The surface this binder covered was mostly helical, with aromatic and aliphatic side chains set among lysines, arginines and glutamates. It belonged to UPF0122 protein GX001_03695, from an Acholeplasmataceae bacterium.

The target's sequence: MLRKLEKYNNLFDVYQKLLTEKQSNYFKMYYQKDYSLQEIADYYHVSRNAVYDQLKKTIAKLSDLEEKLKIVFKNEYRWHQYQRYLETKDEKYLKKMIEMEDENGI

The binder, a nanobody of 121 residues, started as: QVQLVESGGGLVQPGGSLRLSCAASGISIYFRTVGWYRQAPGKQRELVARSINYYTIEYADSVKGRFTISRDNDKSTVYLQMNSLKPEDTAVYYCNIEYWSIEDEGDVESWGQGTQVTVSS

This is the structural model for those sequences.
Amino acid sequence: MLRKLEKYNNLFDVYQKLLTEKQSNYFKMYYQKDYSLQEIADYYHVSRNAVYDQLKKTIAKLSDLEEKLKIVFKNEYRWHQYQRYLETKDEKYLKKMIEMEDENGI
Amino acid sequence: QVQLVESGGGLVQPGGSLRLSCAASGISIYFRTVGWYRQAPGKQRELVARSINYYTIEYADSVKGRFTISRDNDKSTVYLQMNSLKPEDTAVYYCNIEYWSIEDEGDVESWGQGTQVTVSS
Repeated sequence: MLRKLEKYNNLFDVYQKLLTEKQSNYFKMYYQKDYSLQEIADYYHVSRNAVYDQLKKTIAKLSDLEEKLKIVFKNEYRWHQYQRYLETKDEKYLKKMIEMEDENGI
Repeated sequence: QVQLVESGGGLVQPGGSLRLSCAASGISIYFRTVGWYRQAPGKQRELVARSINYYTIEYADSVKGRFTISRDNDKSTVYLQMNSLKPEDTAVYYCNIEYWSIEDEGDVESWGQGTQVTVSS
């Protein structure tokens, strides 16, 4: 499903530097380059189940990182407020974007 | 062990409102796809509302404008606010959490036991 693919790519775009090289490569081949699990398995000389298990662990890790850091959520919130500002020209939406940004801990 | 427990169903008159809750334990719902499905007697289970993430939400055409899915990630709870209820909304409502999506055959998900919603005069 296209929206599920977009969700995982948003997580990857933000958190990919925290993944191992294997995790990143399998994710890219499957979700970005449209390789099948079997094609990835053949390329790396591993079983299809090994590829599936690694992708499962990668998605779980990306989800856990987002639960703790919330970077994708904060980006989506700011994007939605900006779109509402463009539609209404009401400055309250720009203020909501600023309120989401927590600068005190930096 | 993942458990999903729905509540909030009941008997209501046409035009009434109900709020369904789904408490998840054993898993975080944060950034996970969560949803509500329903099954009327003799019918197949059908999607009602799906929250792919906090802001990306899908509704069945038959409920748009009347039903609202929401979530409280800190409480691991999913909600369905049902307004302007009609007799055709009568069904058992099921909560669903999708863990990941790797090929359609490899999707892993959990379902609740369901809560009955009955809309009748």

All structures and effects were worked out by computation, with no experiment behind them. Numbering ran sequentially along each chain and followed no antibody scheme. Every swap was made in the binder, and each trial was built on and compared with the best design so far, the parent.

The first trial put serine in place of Arg32, tyrosine in place of Ile102 and glutamate in place of Gly106. Arg32, in CDR1, had grazed the target's Lys7. In CDR3, Gly106 had no regular partner, while Ile102 sat among the target's Tyr30, Leu37, Tyr52, Leu55 and Lys56. The predicted consequence for complex formation was a loss. No reliable pose emerged, so crowding by the tyrosine was only a guess.

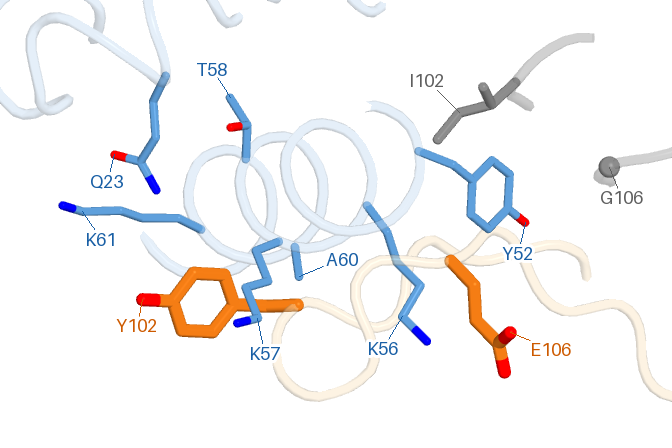
Tyrosine at 102 and glutamate at 106, laid onto the parent's pose near target Tyr52 and Lys56, with old side chains gray, new ones orange and target residues blue. The close-ups each come from a single predicted structure, whose polar contacts are dashed; the text counts only contacts that most of the models share.

Next came proline in place of Gly106, which had no lasting hold on the target. Predicted binding barely shifted, and the parent stayed. The variant could not be placed with confidence, leaving the proline's surroundings uncertain.

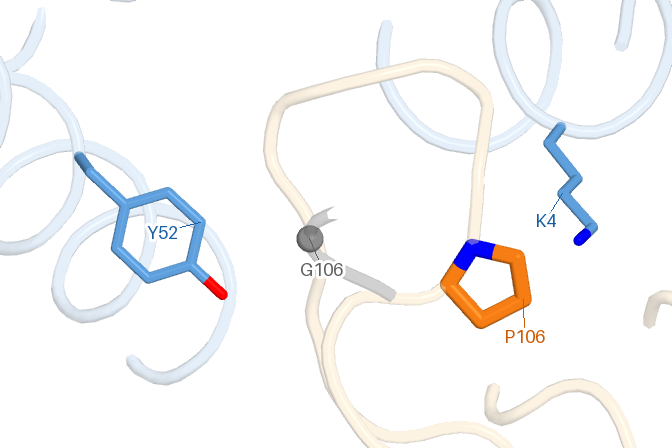
Proline in place of Gly106, laid onto the parent's pose near target Lys4 and Tyr52.

The third trial put phenylalanine in place of Tyr55, a CDR2 residue lying against the target's Phe73, Glu76, Tyr77 and His80. Computed affinity rose, and this became the parent. The ring kept all those neighbours, and elsewhere the binder's Glu105 gained a salt bridge to target Arg48. This largely aromatic patch apparently suited the ring better without a hydroxyl, which can be costly to remove from water.

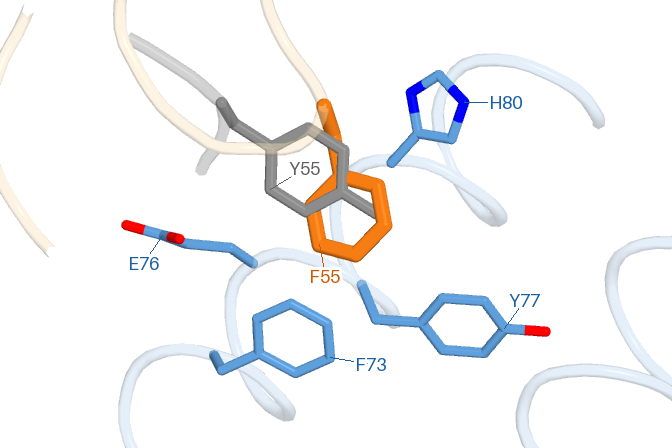
Phenylalanine in place of Tyr55, with target Phe73, Glu76, Tyr77 and His80.

Then came serine in place of Thr33, methionine in place of Tyr54 and glycine in place of Asp107. On the target, Thr33 had brushed Arg3 and Lys7, Tyr54 had rested on Phe73, and Asp107 on Lys4. For modelled complex formation, this meant a loss. Methionine still reached Phe73, but glycine hardly met Lys4, and CDR1 lost its packing on target Tyr8. Thinner packing may have been the cause, though no swap was isolated.

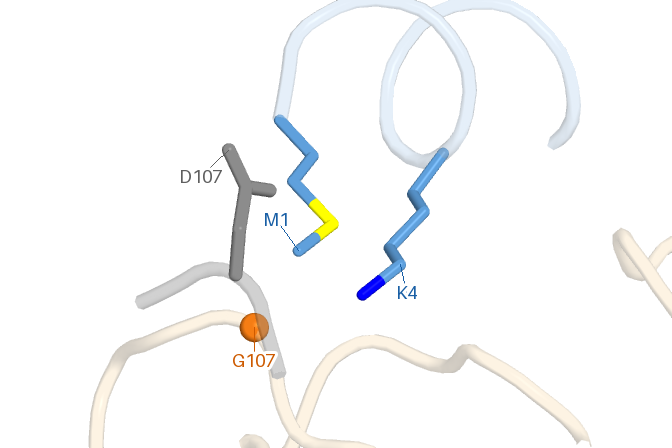
Glycine in place of Asp107, with target Met1 and Lys4.

The fifth trial put isoleucine in place of the binder's Tyr30, asparagine in place of Arg32 and leucine in place of Ile102. The tyrosine had lain on target Glu66 and Glu67 and hydrogen-bonded to Lys70. In this parent Arg32 bonded to target Tyr8, and Ile102 occupied the pocket around target Tyr52. What came out was an improvement in predicted binding, and all three were kept.

Ile30 lay along target Ser63, Glu66 and Glu67, Asn32 skimmed Lys7 and Tyr8, and Leu102 held most of the pocket. The binder's Tyr54 gained a hydrogen bond to target Glu66, and its framework Asp74 a salt bridge to Lys70, while backbone bonds to Lys7 disappeared. Smaller CDR1 side chains may have let the binder settle differently.

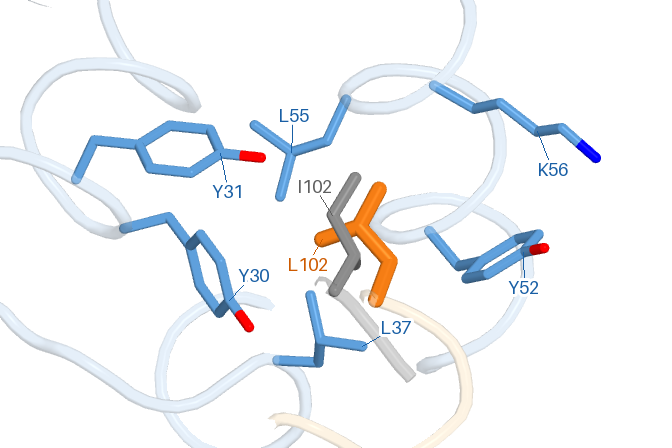
Leucine in place of Ile102, with target Tyr30, Leu37, Tyr52, Leu55 and Lys56.

The sixth trial put glycine in place of Phe31, alanine in place of Glu103 and alanine in place of Val108. Phe31 had covered target Leu11 and Val72, Glu103 had hydrogen-bonded to target Tyr52, and Val108 had no consistent partner. Expected affinity fell. Gly31 and Ala103 only grazed Lys7 and Tyr52 respectively, so the trimming seemed to give up contacts for little return.

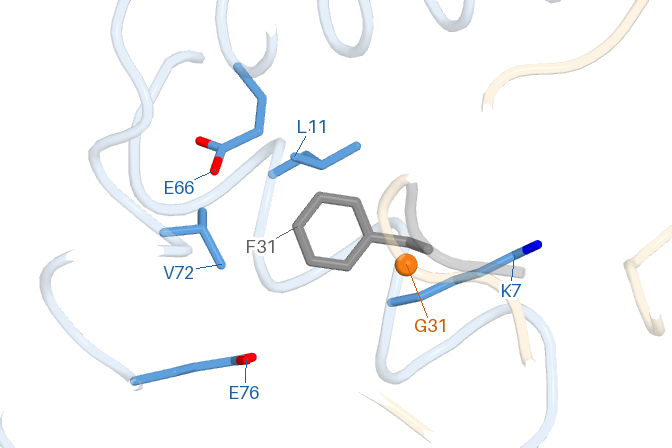
Glycine in place of Phe31, with target Lys7, Leu11 and Val72.

Next were serine in place of Thr33, isoleucine in place of Phe55 and glutamate in place of Tyr99. Thr33 and Tyr99 had just reached target Lys7, while Phe55 lay on the patch around target Phe73 and Tyr77. The computed consequence was a large loss, with no dependable pose. Removing the flat ring at 55 was a plausible cause, but the other swaps could not be cleared.

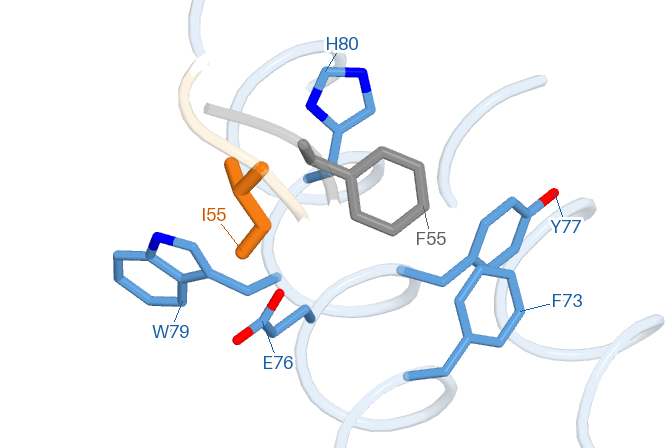
Isoleucine in place of Phe55, laid onto the parent's pose near target Phe73, Tyr77 and His80.

The eighth trial put leucine in place of Ile29, a CDR1 residue with no stable contact. It brought no real shift in predicted binding and was not kept. Leucine also stayed clear of the target, which probably explained the indifference.

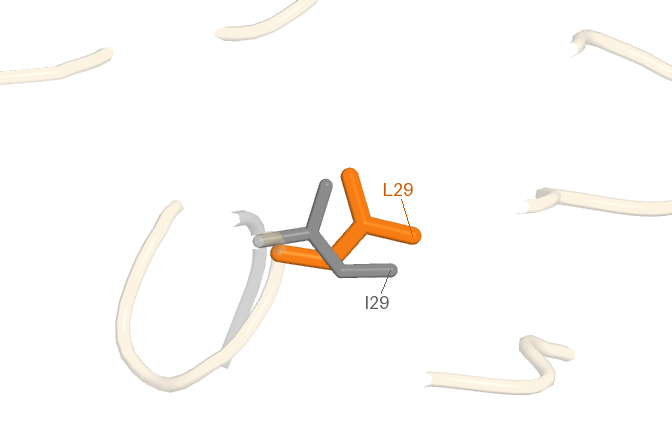
Leucine in place of Ile29, with no target residue near enough to draw.

The ninth trial put glycine in place of Phe31, alanine in place of Glu103 and arginine in place of Gly106. As before, Phe31 had lain on target Leu11 and Val72, Glu103 had bonded to target Tyr52, and Gly106 had no fixed partner. Modelled affinity rose, giving a new parent.

Gly31 made a backbone hydrogen bond to target Lys7, and Ala103 rested against Tyr52. The sixth trial had made those two swaps in the same parent, so the difference lay in adding Arg106, keeping Val108, or both. Neither residue consistently touched the target, and their contacts did not explain the reversal.

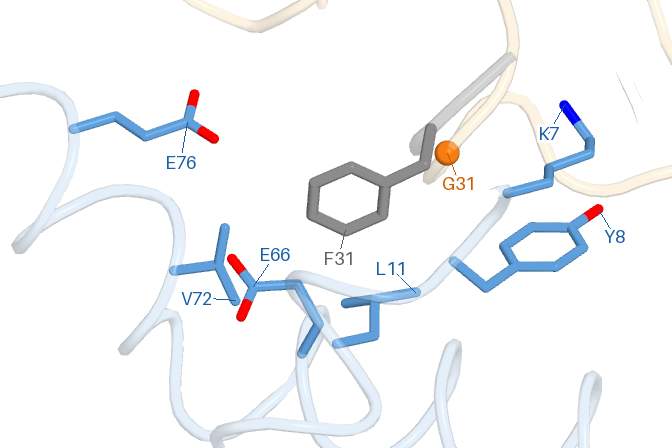
Glycine in place of Phe31, with target Lys7, Tyr8, Leu11 and Val72.

Then came leucine in place of Ile29, threonine in place of Ile57 and glutamate in place of Asp107. Only Asp107 had engaged the target, at Arg3. For predicted complex formation this made essentially no difference, and the parent stayed. The longer glutamate formed a salt bridge with Arg3, but either that was worth little or the other swaps offset it.

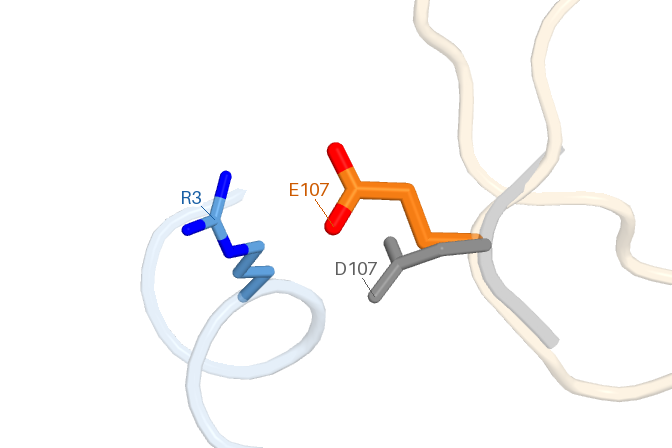
Glutamate in place of Asp107, with target Arg3.

The eleventh trial put phenylalanine in place of both Tyr54 and Leu102, and tyrosine in place of Asp107. On the target, Tyr54 had bonded to Glu66 and leaned on Val72 and Phe73, Leu102 had filled the Tyr52 pocket, and Asp107 had met Arg3. The result was a steep decline in computed binding. Without a trustworthy pose, the missing hydroxyl at 54 and the added bulk in CDR3 were only suspects.

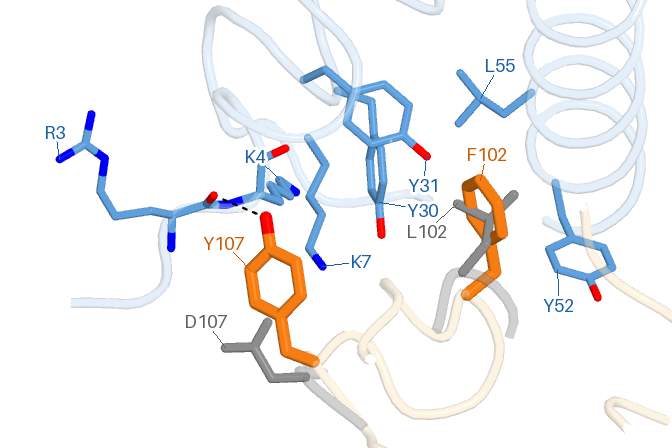
Phenylalanine at 102 and tyrosine at 107, with target Arg3, Lys4, Tyr30 and Tyr52.

Next came proline in place of Gly31, aspartate in place of Asn53 and aspartate in place of Leu102. The old residues had, respectively, bonded to target Lys7, rested on target Glu76 and occupied the pocket. Predicted affinity fell sharply. Proline met target Tyr8 but lacked the Lys7 bond, and Asp53 brought its negative charge close to Glu76. Asp102 hydrogen-bonded to target Tyr31, yet kept only Tyr52 of leucine's packing partners. Repulsion and a charge in a greasy pocket probably both hurt.

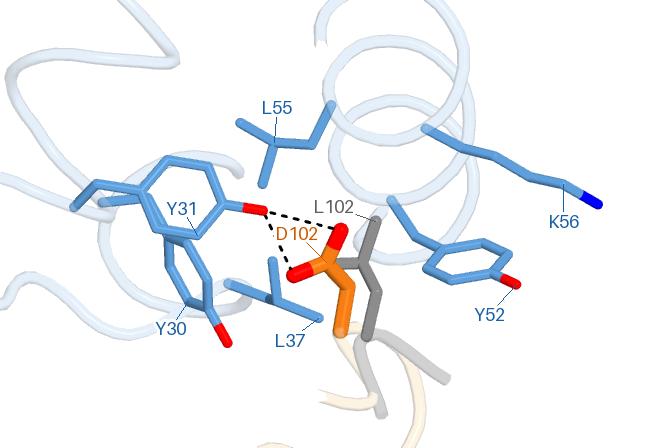
Aspartate in place of Leu102, with target Tyr30, Tyr31, Tyr52 and Leu55.

The thirteenth trial put valine in place of Ser28, tryptophan in place of Tyr54 and phenylalanine in place of Tyr99. Ser28 had skimmed target Ser63, Tyr54 had bonded to Glu66, and Tyr99 had brushed Lys7. The modelled consequence for the complex was a loss. Valine found target Ile59 and Ser63, and Phe99 had no regular partner. Tryptophan spread over target Val72, Phe73 and Glu76 without the Glu66 bond, suggesting that broader contact could not replace a well-placed hydroxyl.

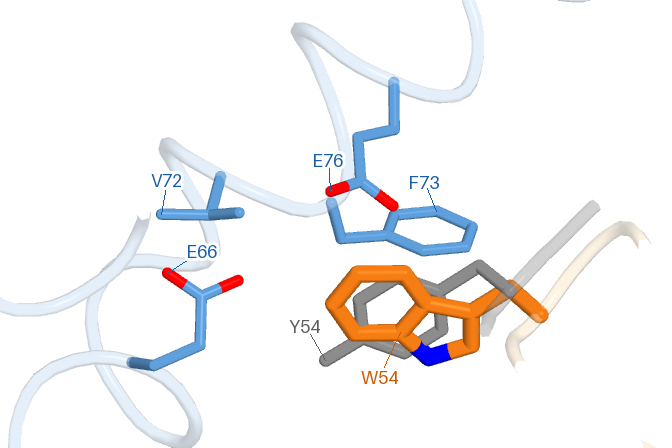
Tryptophan in place of Tyr54, with target Glu66, Val72, Phe73 and Glu76.

Then came tyrosine in place of Ile30, leucine in place of Phe55 and arginine in place of Leu102. Ile30 had nestled against target Leu11, Ser63, Glu66 and Glu67, Phe55 on the aromatic patch, and Leu102 in the pocket. What followed was a large decline in expected binding. No convincing pose was found, perhaps because three hydrophobic contacts had been disturbed at once.

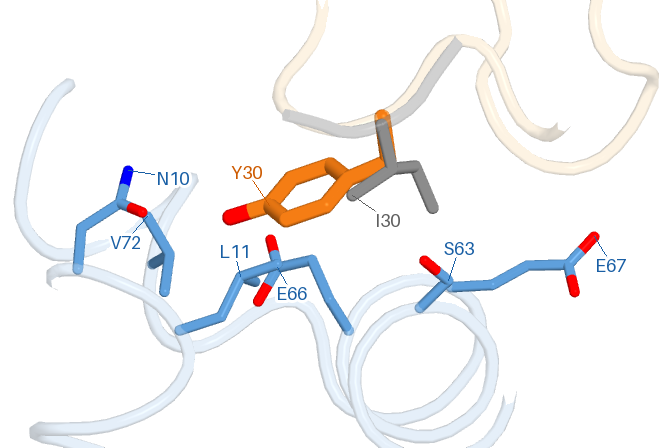
Tyrosine in place of Ile30, laid onto the parent's pose near target Leu11, Ser63, Glu66 and Glu67.

The fifteenth trial put glutamate in place of Asp107, which lay against target Arg3, and alanine in place of Val108, which had no lasting contact. Computed affinity rose, and both were carried forward. Glu107 formed a salt bridge with Arg3, and the binder's Trp100 also settled against that arginine, while Ala108 stayed off the target. Glutamate's longer reach probably helped, but the same bridge had come without a gain in the tenth trial, so the credit belonged to the pair.

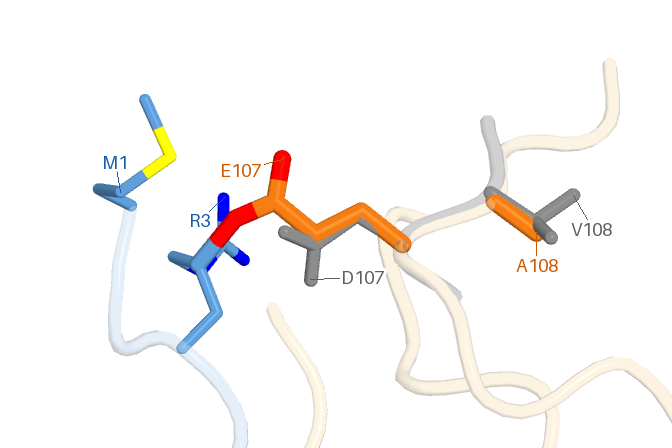
Glutamate at 107 and alanine at 108, with target Met1 and Arg3.

Next were serine in place of Ile30, aspartate in place of Tyr54 and aspartate in place of Glu107. Ile30 and Tyr54 had both engaged target Glu66 and its neighbours, and Glu107 had paired with Arg3. For predicted complex formation, this was a heavy loss. The new residues merely grazed target Lys7, Phe73 and Arg3 respectively, apparently too short to preserve the old packing and bonds.

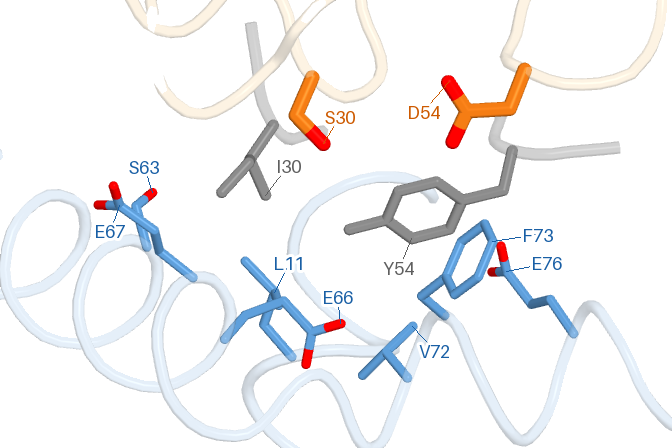
Serine at 30 and aspartate at 54, with target Leu11, Glu66, Val72 and Phe73.

The seventeenth trial put tyrosine in place of Ile30, alanine in place of Gly31 and asparagine in place of Glu107. These had held the target's helix around Glu66, its Lys7 and its Arg3, in that order. Modelled binding declined steeply. The new tyrosine reached target Val72 and Glu76, and the binder's Tyr54 lost its hold on Glu66 and Val72, possibly displaced by it. Alanine met target Tyr8 without bonding to Lys7, and asparagine traded the salt bridge for contacts with target Met1 and Leu2.

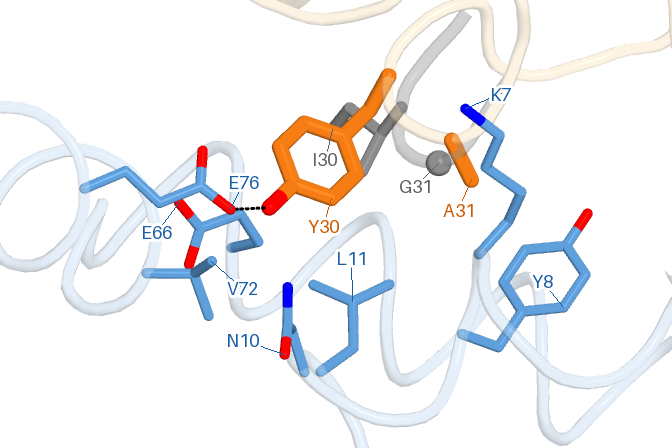
Tyrosine at 30 and alanine at 31, with target Lys7, Tyr8, Leu11, Val72 and Glu76.

Then came tyrosine in place of Gly31, whose backbone bonded to target Lys7, and methionine in place of Leu102, in the pocket. Predicted affinity fell a long way. Tyrosine kept that bond, covered target Leu11 and Val72 and bonded to Glu76. Methionine kept the pocket except for Lys56, and the binder's Trp100 left target Arg3. These modest losses did not readily explain so large a drop.

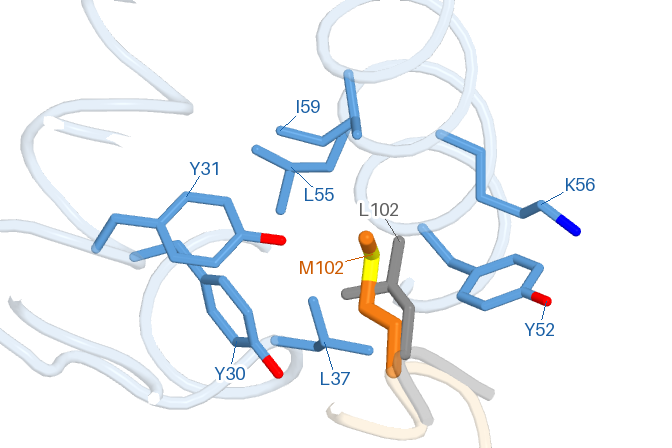
Methionine in place of Leu102, with target Tyr30, Leu37, Tyr52, Leu55 and Lys56.

The best design overall came from the fifteenth trial and was predicted to bind far better than the start, with a confidently modelled interface. It carried Ile30, Gly31, Asn32, Phe55, Leu102, Ala103, Arg106, Glu107 and Ala108.

Its sequence: QVQLVESGGGLVQPGGSLRLSCAASGISIIGNTVGWYRQAPGKQRELVARSINYFTIEYADSVKGRFTISRDNDKSTVYLQMNSLKPEDTAVYYCNIEYWSLADEREAESWGQGTQVTVSS

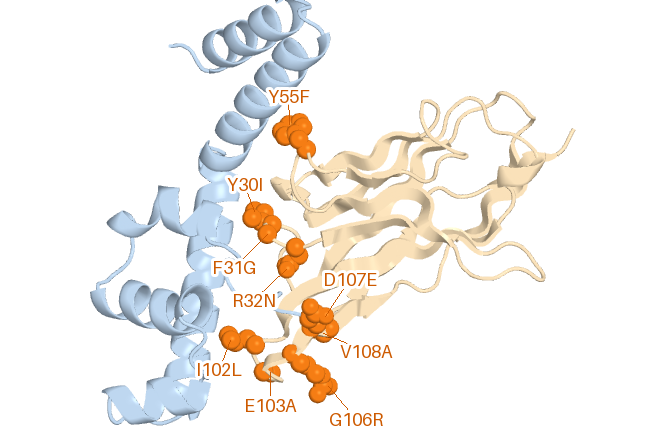
The whole final complex, with the target pale blue, the binder pale orange and side chains that differ from the start as orange spheres.

So what did this target want? In CDR1, the predictions favored a compact hydrophobic residue at 30 against target Leu11 and the Glu66 helix, with Gly31 and Asn32 hydrogen-bonding to Lys7. In CDR2, they favored tyrosine at 54, able to bond to target Glu66, and phenylalanine at 55 on the aromatic patch, the only gain traced to a single swap. In CDR3, they favored leucine at 102 in the pocket between target Tyr30 and Tyr52, with Trp100 across target Arg3, Lys4 and Lys7, and glutamates at 105 and 107 paired with target Arg48 and Arg3.

They disfavored designs that replaced Tyr54, removed the ring at 55, set an acid beside target Glu76, exchanged Ile30 for serine or tyrosine, or put an aromatic, charged or methionine side chain at 102. All those warnings came from combined swaps, so each was an inference about its position.